# A nanobody against a DUF3718 domain protein

The nanobody covered a mixed surface on a DUF3718 domain-containing protein from Pseudomonadota: a short strand near the N-terminus, two helical segments and neighbouring loops. No experiment stands behind the structures or binding outcomes described here; all are computed predictions.

Target sequence: MVKIIGAALSLVFSIGAQASEFNWGELKRERIELELPLLTIQGSKGLLACAYVDVKTCEKTGEACAIVSGVKTHDDMLQRPVTQVSKAARQLGVETGMSGAQALHILR

Starting nanobody: EVQLVESGGGQVETGGSLRLSCQASGSTDSINEMAWFRQRPGKEREFVATINFDTGSTTYGSSVKGRFTISRDNAKSTVYLQMNSLKPEDTAVYYCYALYGIRESWGQGTQVTVSS

Co-folded model of the target and the binder:
Amino acid sequence: MVKIIGAALSLVFSIGAQASEFNWGELKRERIELELPLLTIQGSKGLLACAYVDVKTCEKTGEACAIVSGVKTHDDMLQRPVTQVSKAARQLGVETGMSGAQALHILR
Amino acid sequence: EVQLVESGGGQVETGGSLRLSCQASGSTDSINEMAWFRQRPGKEREFVATINFDTGSTTYGSSVKGRFTISRDNAKSTVYLQMNSLKPEDTAVYYCYALYGIRESWGQGTQVTVSS
Repeated sequence: MVKIIGAALSLVFSIGAQASEFNWGELKRERIELELPLLTIQGSKGLLACAYVDVKTCEKTGEACAIVSGVKTHDDMLQRPVTQVSKAARQLGVETGMSGAQALHILR
Repeated sequence: EVQLVESGGGQVETGGSLRLSCQASGSTDSINEMAWFRQRPGKEREFVATINFDTGSTTYGSSVKGRFTISRDNAKSTVYLQMNSLKPEDTAVYYCYALYGIRESWGQGTQVTVSS
């Protein structure tokens, strides 16, 4: 019989959970100070951006863009719902209504 | 911190149904959203469904819309994924996800296998 070291300590947890602050990894965060900040987070597959970025322009360039609004920091963008999605982003599986964090897991 | 435990995975024939559960524990009052992602063999992880804890609003990936339903137990931080009309291409490891502030948690995943 396998010994379960559940007391363990250690594992403190392997019950299948992994919790941490959102891992930005290789996402490139940019901020331009304007009257409201222009915020972008660029992943290898596409871009999560604030409402200064027009999704129609992303349509013309073929880029994968997802838009959130009402944000003042990159951290704010994690919880805001995506309101607009370019065709390329939708093809990657980004949907309006998901949080920015969820979109970043797709676009990174 | 929030810990997530999935259950309900298994094998089912094409056209069948399964219900996945994800129970959150720990600092569950802080959860803003919970979601399901999946990873099909040889593919990258993809979005399946999410439910916002403040509004109750749900969003689905295009490949599952109309077939899958995400829901939440009102009294608990448990979410469910009802999967109907299953197809072989739904075969994947399904992961529960929670977002709370600038923190996130992933479950270890539960296997769903849909046979022909």

Numbering runs sequentially along each chain and follows no antibody scheme. Each candidate was made from, and compared with, the best design so far, called the reference. Mutations always belong to the binder.

## 1. Candidate N32D

The N32D variant's predicted binding fell short of the reference. In CDR1, Asn32 had hydrogen-bonded to and packed against target Gln79, and aspartate did the same. The contacts therefore did not explain the decline, though the new negative charge may have carried a cost.

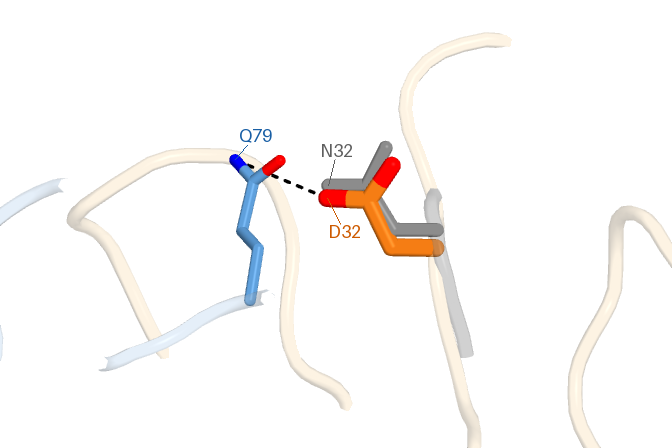
N32D beside target Gln79, with the old side chain gray, the new one orange and target residues blue. Each close-up shows one of several predicted models, with close polar atoms joined by dashes; only those that persist from model to model count as bonds in the text.

## 2. Candidate N32D, R103Y

When N32D and R103Y were introduced, the predicted complex was much weaker, with no reliable binding arrangement. Arg103 in CDR3 had rested against target Ser20 and Glu21. Since N32D alone was less damaging, losing a positive charge beside that glutamate probably added to the harm.

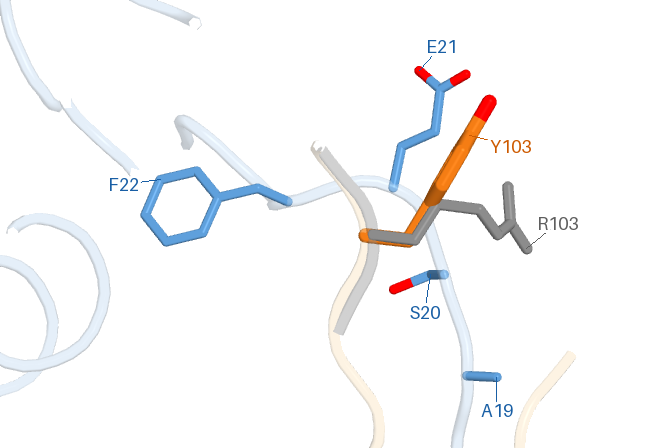
R103Y overlaid on the reference pose, with target Ala19, Ser20, Glu21 and Phe22.

## 3. Candidate Y100D

With Y100D in the binder, binding was expected to weaken sharply, and the model could not place the nanobody with confidence. Tyr100 in CDR3 had only grazed target Ala19 and Gln79, so lost contacts explained little. A small, charged residue may have disturbed the loop itself.

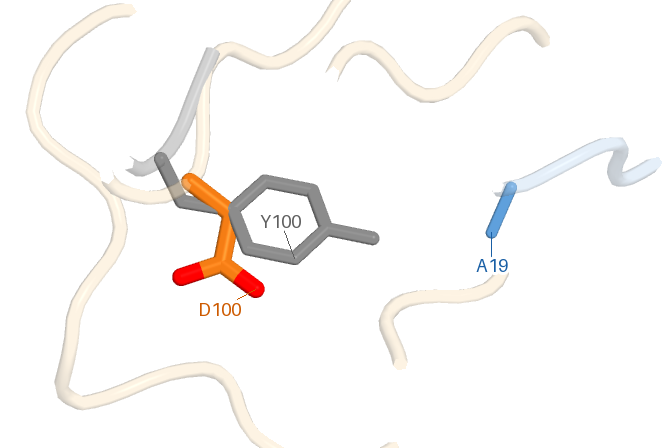
Y100D overlaid on the reference pose, with target Ala19.

## 4. Candidate N52K

The predicted effect of N52K was favorable for binding. Asn52 in CDR2 had made no lasting contact, whereas lysine hydrogen-bonded to the backbone of target Gly97. Its longer reach and amino group plausibly suited an exposed carbonyl in that loop. This candidate became the reference.

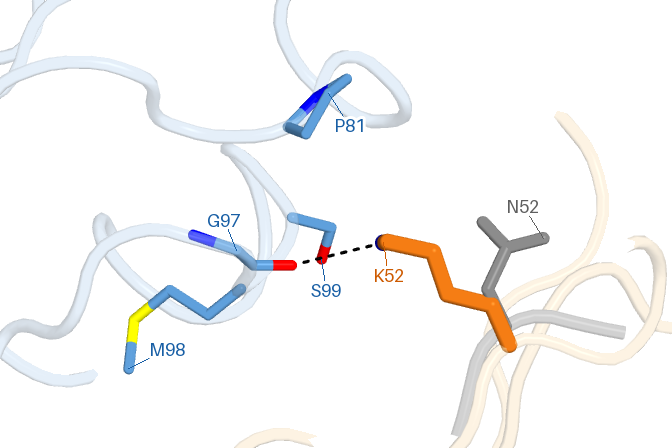
N52K with target Pro81, Gly97, Met98 and Ser99.

## 5. Candidate N32D

On the new reference, the N32D variant was predicted to bind far less well. Asn32 had still been bonded to and packed against target Gln79, but the aspartate version yielded no dependable pose. The contacts did not reveal why the penalty was larger alongside binder Lys52.

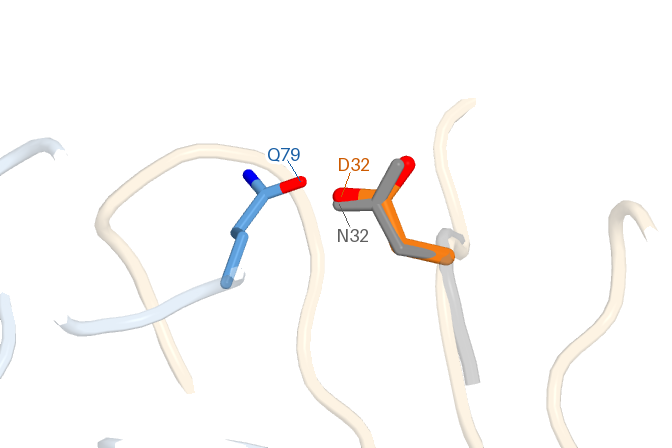
N32D overlaid on the reference pose, with target Gln79.

## 6. Candidate Y100L

When Y100L was introduced, the modelled complex was about as tight as before. Leucine brushed target Ala19 but no longer reached Gln79. Binder Val2 gained a backbone hydrogen bond with Ala19, while binder Glu1 lost its packing there and binder Gly101 lost its bond to Gln79. The aromatic ring seemed dispensable when another bulky, uncharged group replaced it. The reference was kept.

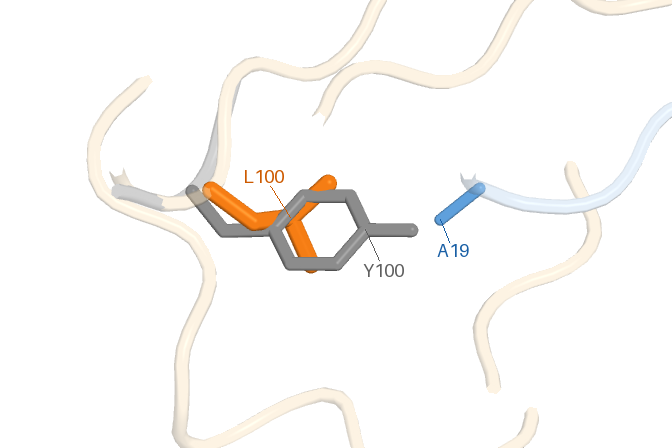
Y100L with target Ala19.

## 7. Candidate G101L

Putting G101L into the binder was predicted to weaken binding greatly. The backbone hydrogen bond from this CDR3 position to target Gln79 survived, but neighbouring binder Ile102 stopped packing against target Glu21. Glycine permits backbone angles that other residues resist, so a side chain here may have strained the loop.

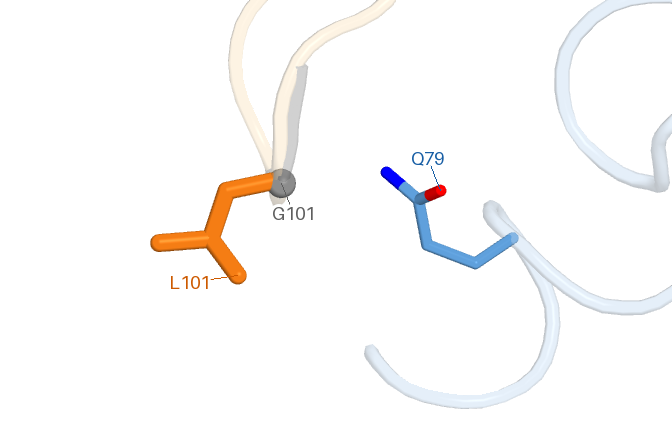
G101L with target Gln79.

## 8. Candidate G101A, S105N

The computed effect of G101A with S105N was strongly unfavorable, and no credible pose emerged. In CDR3, Gly101 had bonded to target Gln79 and Ser105 had lain against target Ala19. Both mutations added bulk. The result fitted a need for glycine, but neither could be blamed separately.

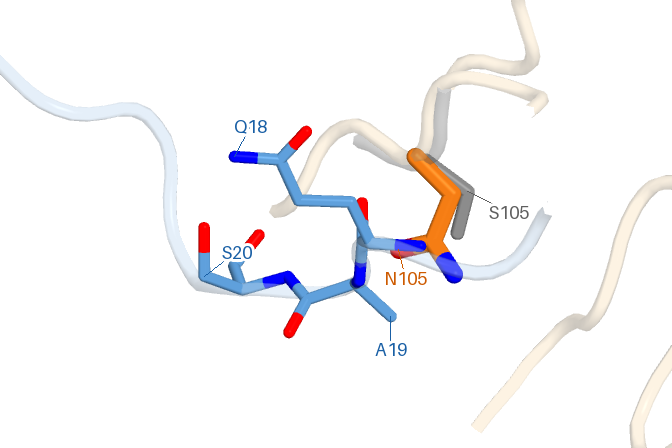
S105N overlaid on the reference pose, with target Gln18, Ala19 and Ser20.

## 9. Candidate N32D, I102T

The variant carrying N32D and I102T outperformed the reference in predicted binding. Asp32 retained the contacts with target Gln79. In CDR3, Thr102 kept isoleucine's backbone bond with target Phe22 and its packing on Asp75 and Leu78, but now hydrogen-bonded to Glu21 where isoleucine had only packed. Binder Arg103 gained a salt bridge to Glu21, while binder Glu33 lost a hydrogen bond to target Ser99.

Because N32D alone had fared badly on the same reference, I102T evidently made the difference in this pairing. Threonine is branched like isoleucine, but its hydroxyl probably suited the acidic surroundings better. Both mutations were carried forward.

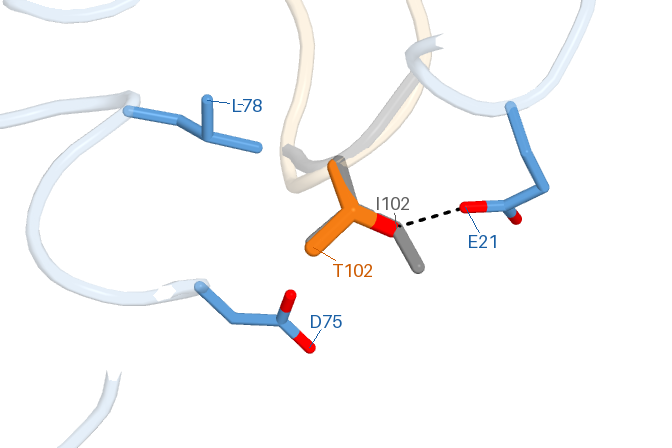
I102T with target Glu21, Asp75 and Leu78.

## 10. Candidate Y97Q, E104T

When Y97Q and E104T were introduced, the predicted complex was far weaker and its arrangement uncertain. In CDR3, Tyr97 had packed on target Gln102 and His105. Glu104 had paired backbones with target Ser20, packed on Phe22 and hydrogen-bonded to His105. Threonine may have been too short to span that gap, although the mutations were not tested apart.

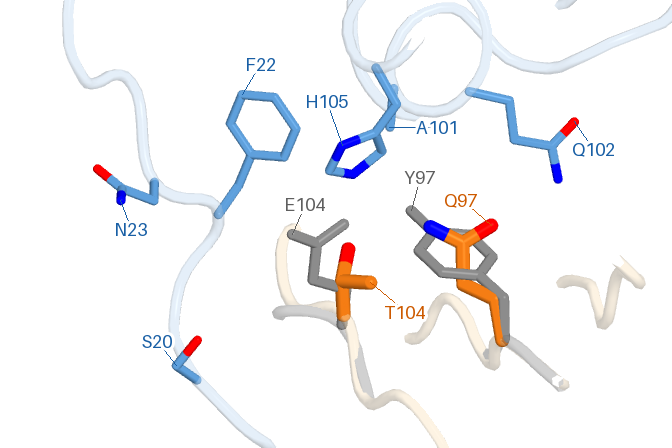
E104T and Y97Q overlaid on the reference pose, with target Ser20, Phe22, Asn23, Ala101, Gln102 and His105.

## 11. Candidate Y100L

With Y100L in the binder, binding was expected to stay about the same. Leucine again only skimmed target Ala19. Binder Glu1 gained packing on target Gln18, Val2 a backbone bond with Ala19, and Glu33 a bond to Ser99, while binder Asp32 lost hold of Gln79. These shifts apparently balanced, and the reference stood.

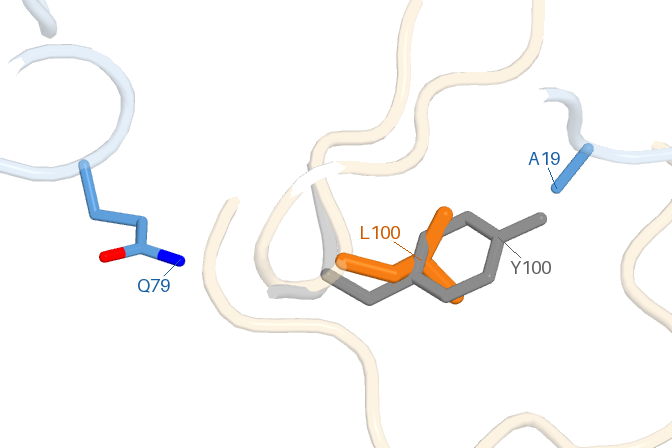
Y100L with target Ala19 and Gln79.

## 12. Candidate D32Q, E33Q

The predicted effect of D32Q with E33Q was heavily unfavorable, leaving no trustworthy pose. In CDR1, Asp32 had hydrogen-bonded to target Gln79 and Glu33 to target Gln102. Glutamine can form such bonds too, so geometry, perhaps the extra length at position 32, was a possible cause. The individual contributions remained unknown.

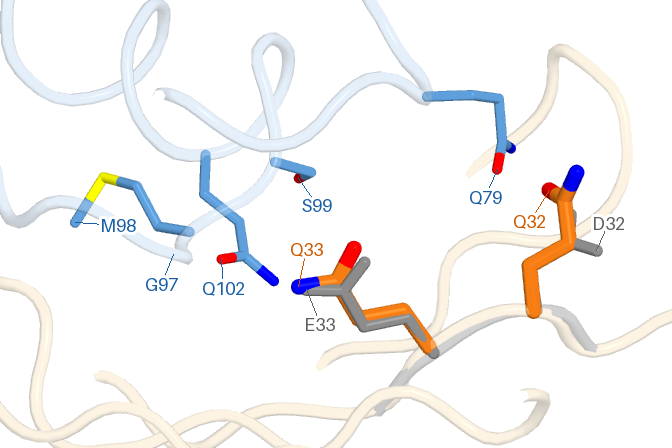
E33Q and D32Q overlaid on the reference pose, with target Gln79, Gly97, Met98, Ser99 and Gln102.

## 13. Candidate E33N

The E33N variant's predicted binding surpassed the reference. Asparagine preserved the hydrogen bond to target Gln102, and binder framework residue Phe37 gained packing on target His105. A shorter, neutral side chain may have let the surfaces settle closer without burying a charge. This candidate became the reference.

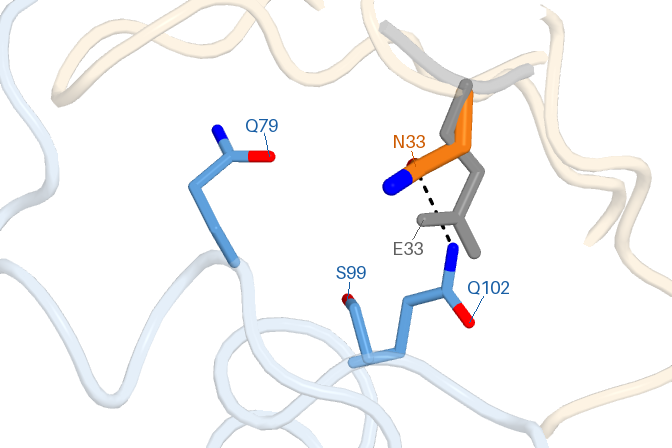
E33N with target Gln79, Ser99 and Gln102.

## 14. Candidate R103E

When R103E was introduced, the modelled complex was much weaker and could not be positioned reliably. Arg103 had packed along target Ser20 and Glu21 and formed a salt bridge with the latter. Reversing the charge probably turned attraction into repulsion.

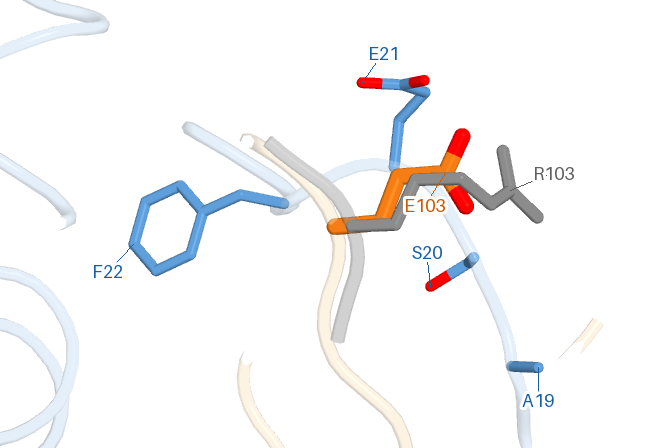
R103E overlaid on the reference pose, with target Ala19, Ser20, Glu21 and Phe22.

## 15. Candidate Y100S, R103P

Introducing Y100S and R103P was predicted to weaken binding severely, with no convincing pose. Serine removed the bulk of Tyr100, which had lightly touched target Ala19 and Gln79. Proline removed the charge that paired with target Glu21 and would constrain the backbone beside the target strand. Either mutation could have been responsible.

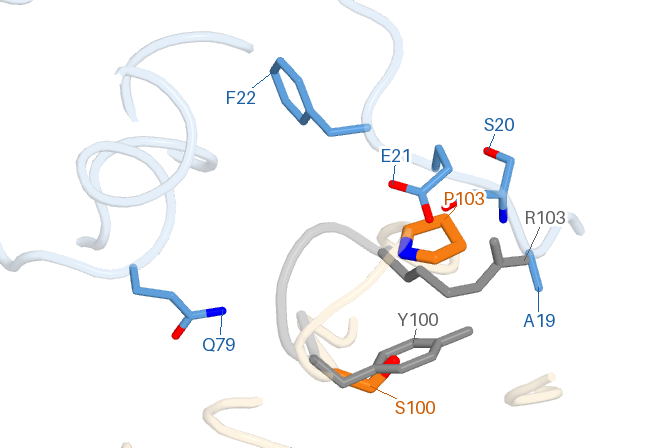
R103P and Y100S overlaid on the reference pose, with target Ala19, Ser20, Glu21, Phe22 and Gln79.

## 16. Candidate Y97N, L99M

The computed effect of Y97N with L99M was roughly neutral. In CDR3, Asn97 gave up tyrosine's packing on target Gln102 and scarcely reached His105. Met99 kept leucine's contact with target Ala101 but not Gln79. Meanwhile, binder Asn33 gained a hydrogen bond to Gln79 and binder Phe47 gained packing on target Ile106, perhaps compensating. Tyr97 was thus replaceable in this setting, hinting that E104T mattered in candidate 10. The reference was retained.

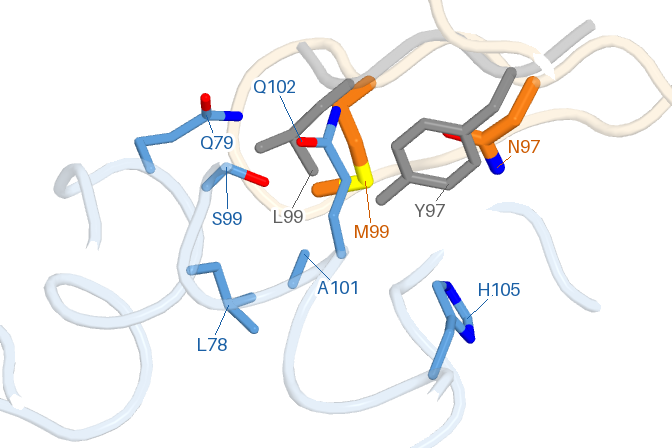
L99M and Y97N with target Leu78, Gln79, Ser99, Ala101, Gln102 and His105.

## What the target wants from a binder

The best design was candidate 13, carrying N32D, E33N, N52K and I102T. Its predicted binding was far better than the starting nanobody's, and its interface was modelled with confidence.

Final nanobody: EVQLVESGGGQVETGGSLRLSCQASGSTDSIDNMAWFRQRPGKEREFVATIKFDTGSTTYGSSVKGRFTISRDNAKSTVYLQMNSLKPEDTAVYYCYALYGTRESWGQGTQVTVSS

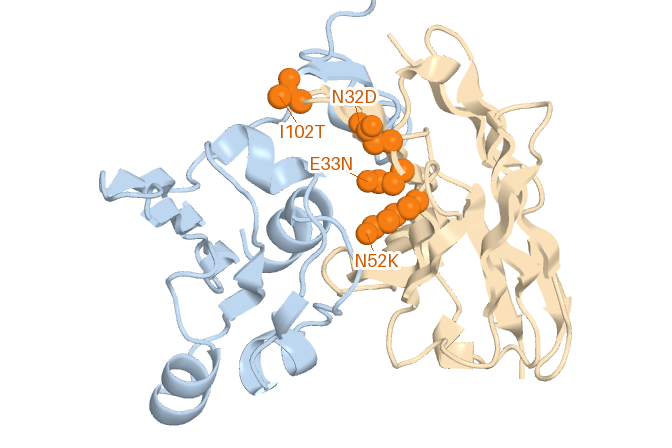
The whole final complex, with the target pale blue, the binder pale orange and side chains that differ from the start as orange spheres.

The predictions favored a CDR3 that pairs its backbone with target Ser20 and Phe22 and offers complementary side chains to Glu21: a hydroxyl from binder Thr102 and a positive charge from Arg103. Flexible Gly101 reached target Gln79, and Glu104 reached His105, though Glu104 was never varied alone.

In CDR1, they favored short polar residues facing target Gln79 and Gln102, with asparagine at position 33. Aspartate at 32 was part of a gain only alongside Thr102. In CDR2, lysine at 52 was preferred, although in the final model it packed on target Pro81 instead of bonding to Gly97. Binder framework residues Phe37, Phe47 and Trp106 supplied aromatic packing across target Glu95, Met98, Gln102 and His105, and binder Glu44 paired with target Lys45; none was mutated.

Binder position 100 accepted tyrosine or leucine, and positions 97 and 99 tolerated one joint change. The predictions argued against aspartate at 100, added bulk at 101, glutamines at both 32 and 33, and replacing Arg103, particularly with a negative charge facing target Glu21.